Student: The target is N-acetylglucosamine-induced protein 1, from fungi.

Target sequence: MSINDGPSSTSSSSQREDEDTALPYWQVNVPAAQRTATCPDFLADVNDKSKRILSTPDGGYKRLSWADVKSVVAENRLDAFQRVPSDLRRYLQYVFEIKRRHGSVMEFVLRERIRWGKGEMKPRGRRPFEDASDIRILYNDWPYGIDEGIVHLVVWTKFDLAEDPSTGDLTDEARRQIDDYVRTVFGSGGEDVAWFKNWKSLKSVEAVEHFHVLLNRPDLQFVADLTGNDIPMAEKLKHSEVALIE

Starting nanobody sequence: QVQLQESGGGLVQAGGSLRLSCTTSGPRFSFLGFSWFRQAPGEEREFVGAISSTGDSTDYADSVKGRFTISRDNAKNTFYLQMNSLKTEDTAVYYCAAGGGWLRRENAERRAKYWGQGTQVTVSS

Structure prediction before any mutation:
Amino acid sequence: MSINDGPSSTSSSSQREDEDTALPYWQVNVPAAQRTATCPDFLADVNDKSKRILSTPDGGYKRLSWADVKSVVAENRLDAFQRVPSDLRRYLQYVFEIKRRHGSVMEFVLRERIRWGKGEMKPRGRRPFEDASDIRILYNDWPYGIDEGIVHLVVWTKFDLAEDPSTGDLTDEARRQIDDYVRTVFGSGGEDVAWFKNWKSLKSVEAVEHFHVLLNRPDLQFVADLTGNDIPMAEKLKHSEVALIE
Amino acid sequence: QVQLQESGGGLVQAGGSLRLSCTTSGPRFSFLGFSWFRQAPGEEREFVGAISSTGDSTDYADSVKGRFTISRDNAKNTFYLQMNSLKTEDTAVYYCAAGGGWLRRENAERRAKYWGQGTQVTVSS
Repeated sequence: MSINDGPSSTSSSSQREDEDTALPYWQVNVPAAQRTATCPDFLADVNDKSKRILSTPDGGYKRLSWADVKSVVAENRLDAFQRVPSDLRRYLQYVFEIKRRHGSVMEFVLRERIRWGKGEMKPRGRRPFEDASDIRILYNDWPYGIDEGIVHLVVWTKFDLAEDPSTGDLTDEARRQIDDYVRTVFGSGGEDVAWFKNWKSLKSVEAVEHFHVLLNRPDLQFVADLTGNDIPMAEKLKHSEVALIE
Repeated sequence: QVQLQESGGGLVQAGGSLRLSCTTSGPRFSFLGFSWFRQAPGEEREFVGAISSTGDSTDYADSVKGRFTISRDNAKNTFYLQMNSLKTEDTAVYYCAAGGGWLRRENAERRAKYWGQGTQVTVSS
């Protein structure tokens, strides 16, 4: 597989980088003074889908509207969810660094975000969604490219949520359990709330069961109450992106 | 489906005490915040007090602070309003209300999703 193989014949473009829309994917959303001639390690082994996203200028990226979100969820088109290109870049850098320093994204999430220790993974309830101590509601640390008025949450649970092995989708009973929980905690669920569970092949963290909740223009104090005043990692790291380069 | 039912209302002399109960049906008691409201004839419904889903936080209207106490018992799926030092001004229909999150005075009526049918408290002088 090759991308913009740049033999010497393309080297004349260096003084025109700022005016040339055909930048390599690792340079597209990077200020000219910060661009690297070679692909950074954290982007060296990304798949073709990620390369296409990274090649898109942020200004050319169209965030999903609330109507789009509802359509994607209702039609089970979960692979249509993507991150804004520059957020994808930051996410990939973050994951690369976590793997280097801690060895496991899952263990980092458990320790730093969810804060369930190894001995704390045993549920207190007898069934899913029975005991509040079995549930943790947090912001998604790296939300998808959705309208900025949409809040992206992750609901973590100590219970496995039953899936049909032949389809990889939730069983009807598990879906009803999640629907009831979402309606109870997040309100009506029909106009201002949507939820989905990623297929196994789409999950970023597979070892701890979770699903996603999207809220359209919610009362932010309500969200703060539910999340215990959580702040997503992407927000915490905004100024420290420069430090990560160092 | 969450349903709320109040009990414990009645007639009591001024200075007396009364305890109201609100029981839930359905599976989600531990995830809900609760609040009490009251409405006297011809008056707007007013916030009385609230308790968070964990029980760690409470909030009270100024008119009842120090006299009323809200608590919850997760084993019985019940939350309570203990009313002491009752005054004739406390006469009202009392409603329990529930919803996700923290139903504090600023937003409780707007955010409450489930409401009981009310129980009458009458304080005679």

All structures and binding outcomes discussed here are computed predictions, not measurements.

Numbering each chain sequentially, with no antibody scheme, the first round changes the binder's arginine 28 to phenylalanine, phenylalanine 31 to tryptophan and tryptophan 102 to proline. What happens?

Tutor: This design scores far above the start and becomes the parent. In the binder's CDR1 loop, Phe28 rests against target Asp180, where arginine made a salt bridge. Trp31 hydrogen-bonds to the backbone of target Phe129 but touches fewer neighbours than phenylalanine did. In CDR3, Pro102 meets Phe222, Asp225 and Leu226 on a target helix, where tryptophan reached only Asp225. This round alone cannot divide the credit.

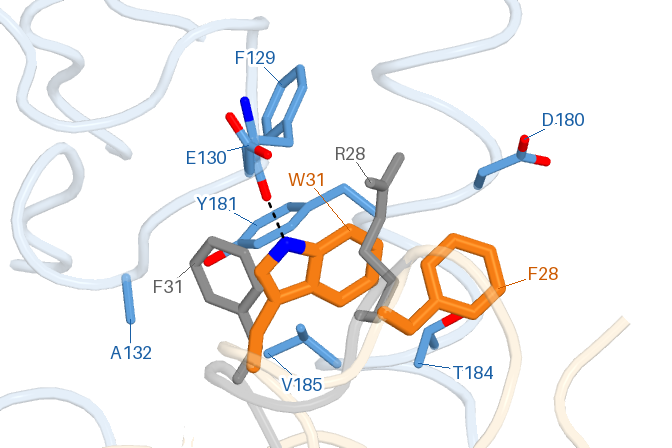
Binder phenylalanine 31 to tryptophan and arginine 28 to phenylalanine, with old side chains gray, new ones orange and target residues, including Phe129, Asp180 and Tyr181, blue. Dashes in these pictures mark polar contacts in a single prediction; the text counts only contacts that most of the models share.

Student: What about changing proline 102 back to tryptophan?

Tutor: That is predicted to impair binding, so proline stays. Tryptophan keeps target Asp225 but loses Phe222 and Leu226. The compact, rigid proline probably fits more easily against this nonpolar patch.

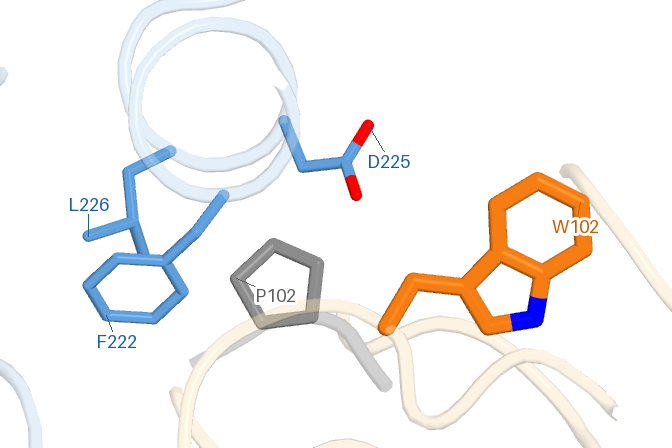
Binder proline 102 to tryptophan, beside target Phe222, Asp225 and Leu226.

Student: And glycine 100 to serine, arginine 111 to serine and tyrosine 114 to histidine?

Tutor: The modelled interaction gets much weaker, and the binder shifts position. Its Arg111 had hydrogen bonds to target Val185 and Ser188 and a salt bridge to Glu191, whereas Ser111 only grazes Phe222. Ser100 loses glycine's backbone hydrogen bond to target Thr184, although His114 gains a bond there. Losing the arginine's network is a plausible cause, but it is not isolated.

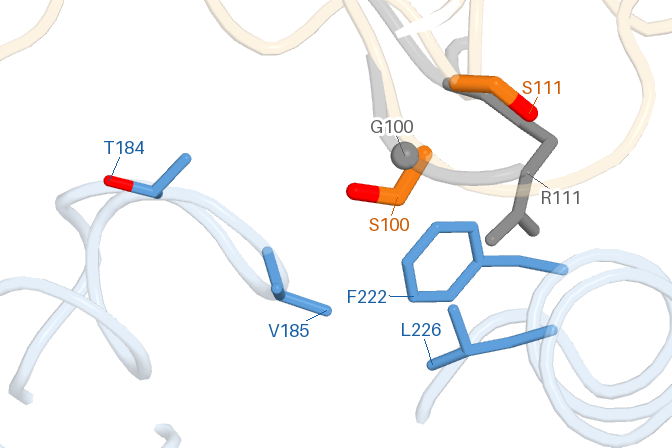
Binder arginine 111 to serine and glycine 100 to serine near target Thr184, Val185 and Phe222, with the old binder laid onto the new pose.

Student: How does tryptophan 31 to phenylalanine fare?

Tutor: It comes out ahead in the prediction and becomes the parent. Tryptophan's hydrogen bond and its contact with target Val185 go, but phenylalanine keeps Tyr181 and lies against Ile135 and the target loop from Phe129 to Ala132. A snug fit seems to matter more here than that bond. This also suggests that the first round's gain came from positions 28 and 102.

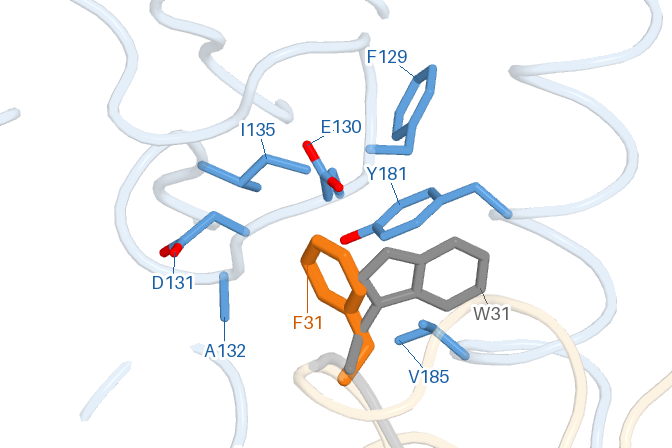
Binder tryptophan 31 to phenylalanine, among target Phe129, Ala132, Ile135 and Tyr181.

Student: Next come phenylalanine 28 to leucine, phenylalanine 31 to tryptophan and arginine 110 to tyrosine.

Tutor: Together they score below the parent. Phe28 spans target Asp180, Tyr181 and Thr184, while the smaller leucine reaches only Thr184. Tyr110 replaces a salt bridge to target Asp219 with a hydrogen bond. Trp31 already ranks behind phenylalanine, so the cost of the other two substitutions is uncertain.

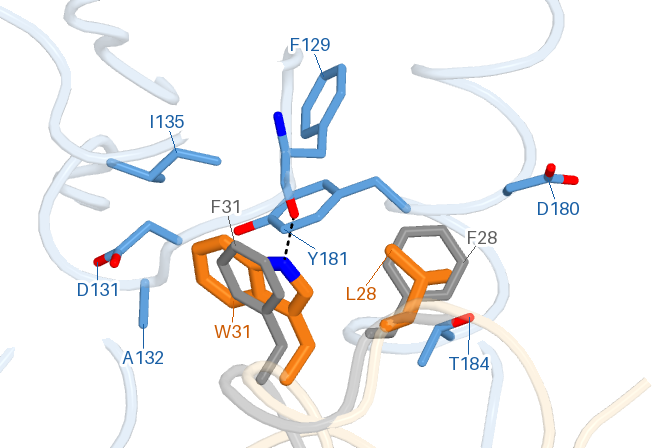
Binder phenylalanine 31 to tryptophan and phenylalanine 28 to leucine, near target Phe129, Tyr181 and Thr184.

Student: What if phenylalanine 31 to tryptophan and arginine 110 to tyrosine come with glycine 100 to proline?

Tutor: That design falls behind in the prediction too. Pro100 touches target Val185 and Phe222 but lacks glycine's backbone hydrogen bond to Ser188. Trp31 loses target Ala132 and Ile135, and Tyr110 only brushes Asp219, with no charge to pair with it. Any of these could contribute.

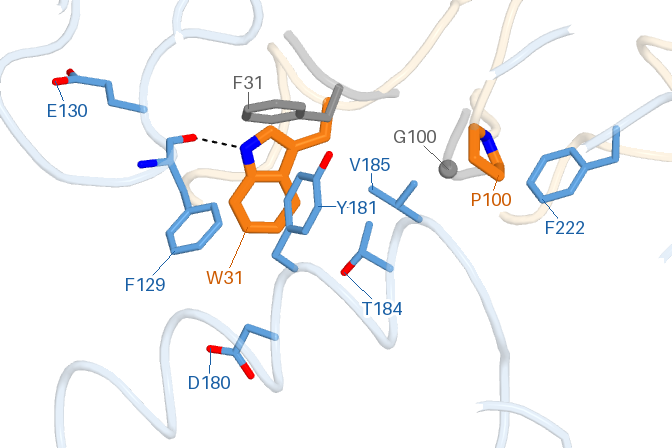
Binder phenylalanine 31 to tryptophan and glycine 100 to proline, near target Phe129, Tyr181, Val185 and Phe222.

Student: What does serine 30 to lysine do?

Tutor: It weakens the modelled interaction. The binder's Ser30 hydrogen-bonds to the backbone of target Glu130 and Ala132, and lysine trades those bonds for a salbridge-forming contact with Asp131. A short hydroxyl side chain probably holds this loop more precisely than a long, flexible, charged one.

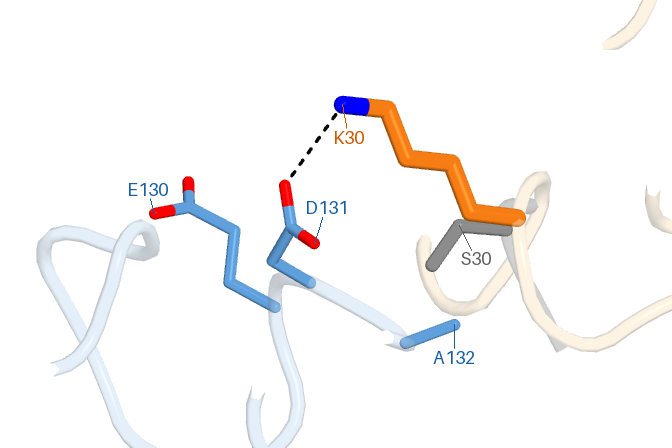
Binder serine 30 to lysine, beside target Glu130, Asp131 and Ala132.

Student: And glycine 101 to aspartate with proline 102 to asparagine?

Tutor: The pair scores far below the parent. The binder cannot be placed reliably, so its new contacts are unknown. In the parent, both positions lie by target Phe222 and Leu226. Polar side chains may suit that surface poorly, especially an acid close to target Asp225.

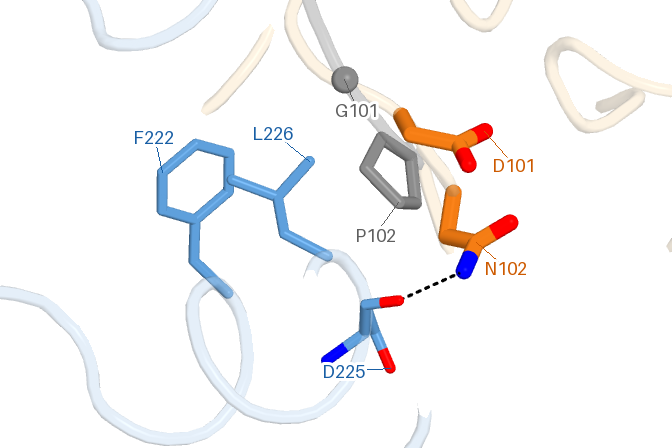
Binder proline 102 to asparagine and glycine 101 to aspartate, with target Phe222, Asp225 and Leu226.

Student: How about arginine 104 to asparagine and arginine 111 to isoleucine?

Tutor: They are predicted to impair binding severely. Arg104 had a salt bridge to target Asp225, and asparagine finds no lasting contact. Ile111 still touches target Phe222 but cannot reproduce arginine's side-chain hydrogen bonds or its salt bridge to Glu191. This acidic region appears to favor long, positive side chains, though the two losses cannot be separated.

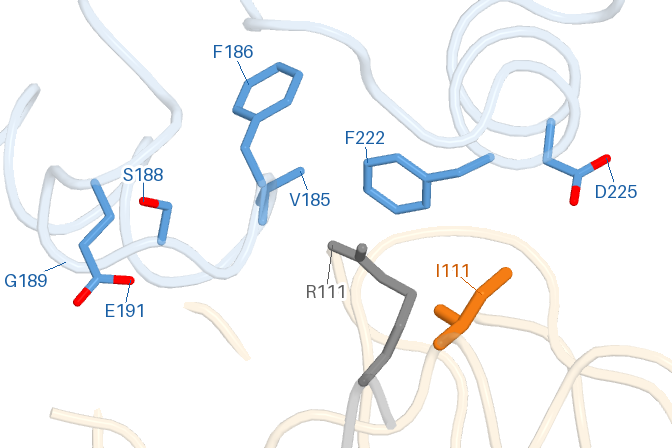
Binder arginine 111 to isoleucine, near target Ser188, Glu191 and Phe222.

Student: What comes of phenylalanine 31 to leucine with proline 102 to arginine?

Tutor: It comes out far behind in the prediction, with no dependable binding geometry. The parent's Phe31 sits against target Phe129, Ile135 and Tyr181, and its Pro102 against Phe222 and Leu226. Removing an aromatic ring from one patch and adding a charge to the other may unsettle both.

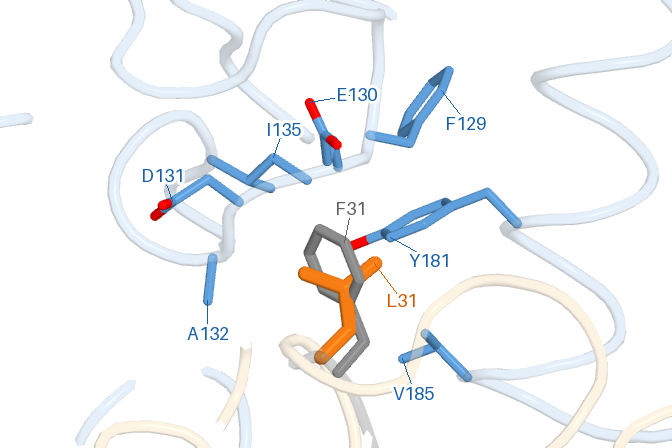
Binder phenylalanine 31 to leucine, with target Phe129, Ile135 and Tyr181.

Student: Then phenylalanine 31 to methionine, glycine 100 to alanine and asparagine 107 to serine?

Tutor: The modelled interaction is much weaker, and the binder sits differently. Met31 keeps most of phenylalanine's contacts, and position 107 loses only faint ones. Ala100 meets target Val185 and Phe222 but loses the backbone bond to Ser188. Even a methyl group may displace CDR3 here, although the other substitutions could share the blame.

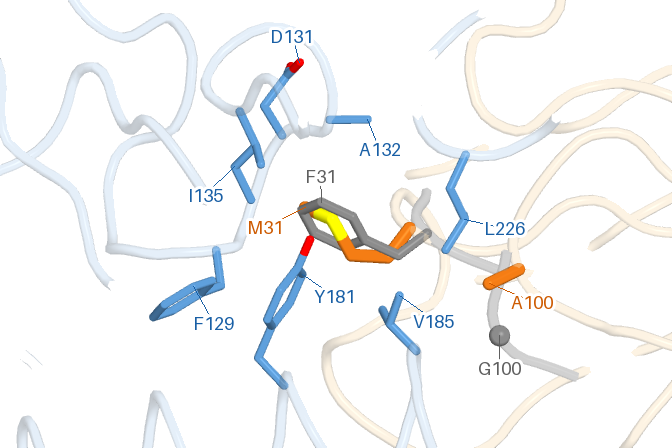
Binder phenylalanine 31 to methionine and glycine 100 to alanine, near target Phe129, Tyr181 and Val185.

Student: What about proline 27 to phenylalanine and proline 102 to phenylalanine?

Tutor: The result scores about level with the parent, which is kept. Phe102 loses target Phe222 and Leu226, as tryptophan did, while Phe27 reaches target Arg127 from a position that had no stable contact. Other binder residues gain contacts with target Arg183 and Thr184. Gains may offset a loss, or phenylalanine may simply be tolerated at 102.

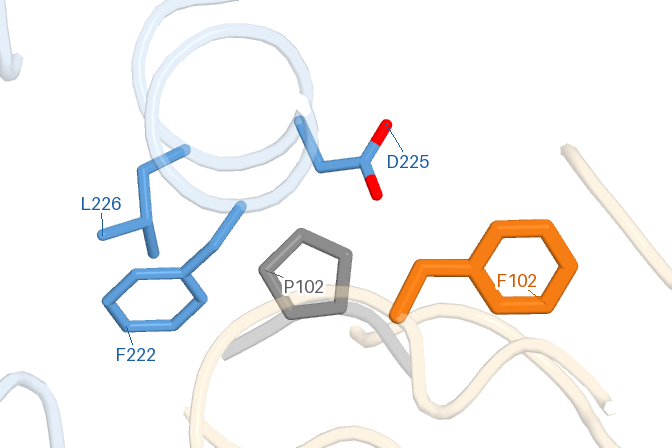
Binder proline 102 to phenylalanine, beside target Phe222, Asp225 and Leu226.

Student: And phenylalanine 31 to leucine with arginine 104 to histidine?

Tutor: Predicted binding is greatly impaired, and no trustworthy pose emerges. The binder gives up both the ring that lay against target Phe129 and Tyr181 and the arginine that paired with Asp225. Both designs with Leu31 lack a reliable pose, which casts suspicion on leucine, but neither tests it alone.

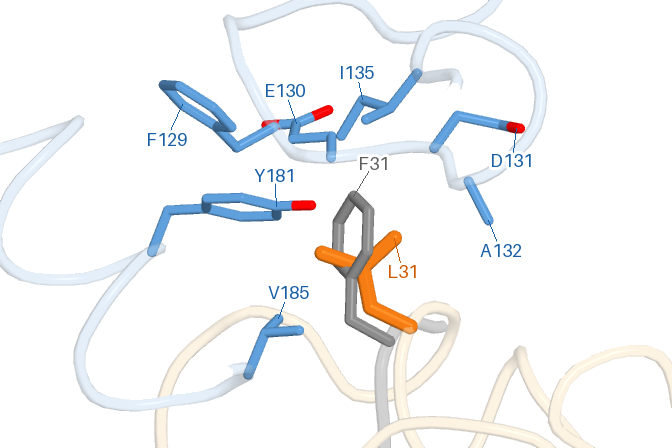
Binder phenylalanine 31 to leucine, with target Phe129, Ala132, Ile135 and Tyr181.

Student: How do threonine 54 to serine and tyrosine 114 to leucine fare?

Tutor: They are predicted to improve binding, and both pass into the new parent. Position 54, in CDR2, has no persistent target contact with either side chain, and position 114 only skims target Thr184 before and after. Elsewhere, binder Arg111 gains a salt bridge to target Asp225, while Pro102 loses target Leu226 and Arg104 loses Gln221. These contacts do not clearly explain the gain.

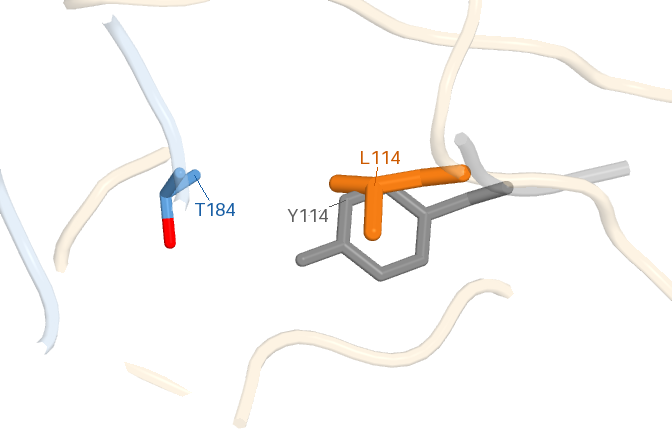
Binder tyrosine 114 to leucine, beside target Thr184.

Student: What happens with phenylalanine 28 to tyrosine, glycine 100 to alanine and arginine 110 to histidine?

Tutor: That design scores far below the parent. Tyr28 keeps the ring's contacts and adds a hydrogen bond to the backbone of target Gln177. However, Ala100 again loses the bond to target Ser188, and His110 loses the salt bridge to Asp219. Those two losses seem the likelier causes.

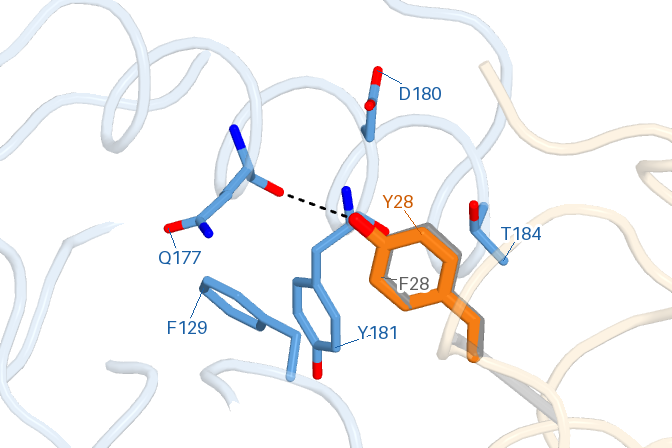
Binder phenylalanine 28 to tyrosine, near target Gln177, Asp180, Tyr181 and Thr184.

Student: And phenylalanine 31 to histidine, glycine 99 to serine and arginine 111 to lysine?

Tutor: The prediction puts this one far behind, with a pose too uncertain to read. Histidine is more polar than the phenylalanine that lay against target Ile135 and Tyr181, and serine adds bulk where Gly99 just reached target Ser188. Lysine keeps the charge of Arg111 but lacks its flat guanidinium group, which may matter beside target Phe222 and Asp225. No single cause can be picked out.

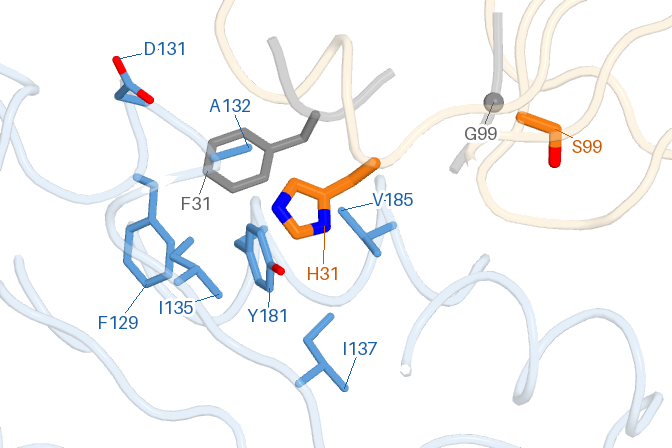
Binder phenylalanine 31 to histidine and glycine 99 to serine, with target Phe129, Ile135, Tyr181 and Val185.

Student: Which design is best overall?

Tutor: The current parent, which scores far above the start and has a confidently predicted interface. It carries arginine 28 to phenylalanine, threonine 54 to serine, tryptophan 102 to proline and tyrosine 114 to leucine.

Final sequence: QVQLQESGGGLVQAGGSLRLSCTTSGPFFSFLGFSWFRQAPGEEREFVGAISSSGDSTDYADSVKGRFTISRDNAKNTFYLQMNSLKTEDTAVYYCAAGGGPLRRENAERRAKLWGQGTQVTVSS

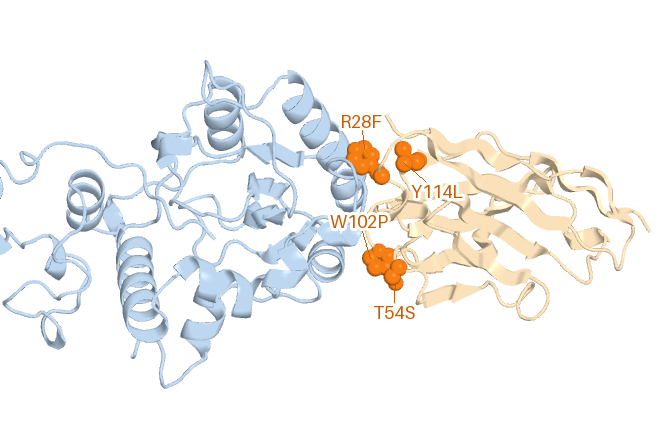
The whole final complex, with the target pale blue, the binder pale orange and side chains that differ from the start as orange spheres.

Student: So what does this target want from a binder?

Tutor: In CDR1, the predictions favor phenylalanine at 31, between the target's Phe129 loop and Tyr181, and serine at 30 to bond with that loop's backbone. An aromatic ring at 28 appears to suit the target helix from Asp180 to Thr184.

In CDR3, they favor glycines at 100 and 101 and proline at 102, close against the target. Arginines at 104 and 111 pair with target Asp225, and another at 110 pairs with Asp219. Binder Ser54 and Leu114 are favored together, for unclear reasons.

Single substitutions argue against lysine at 30 and tryptophan at 31 or 102. Combined substitutions argue, less directly, against leucine, methionine or histidine at 31, any side chain tried at 100, polar or charged residues at 101 and 102, and replacing those three arginines.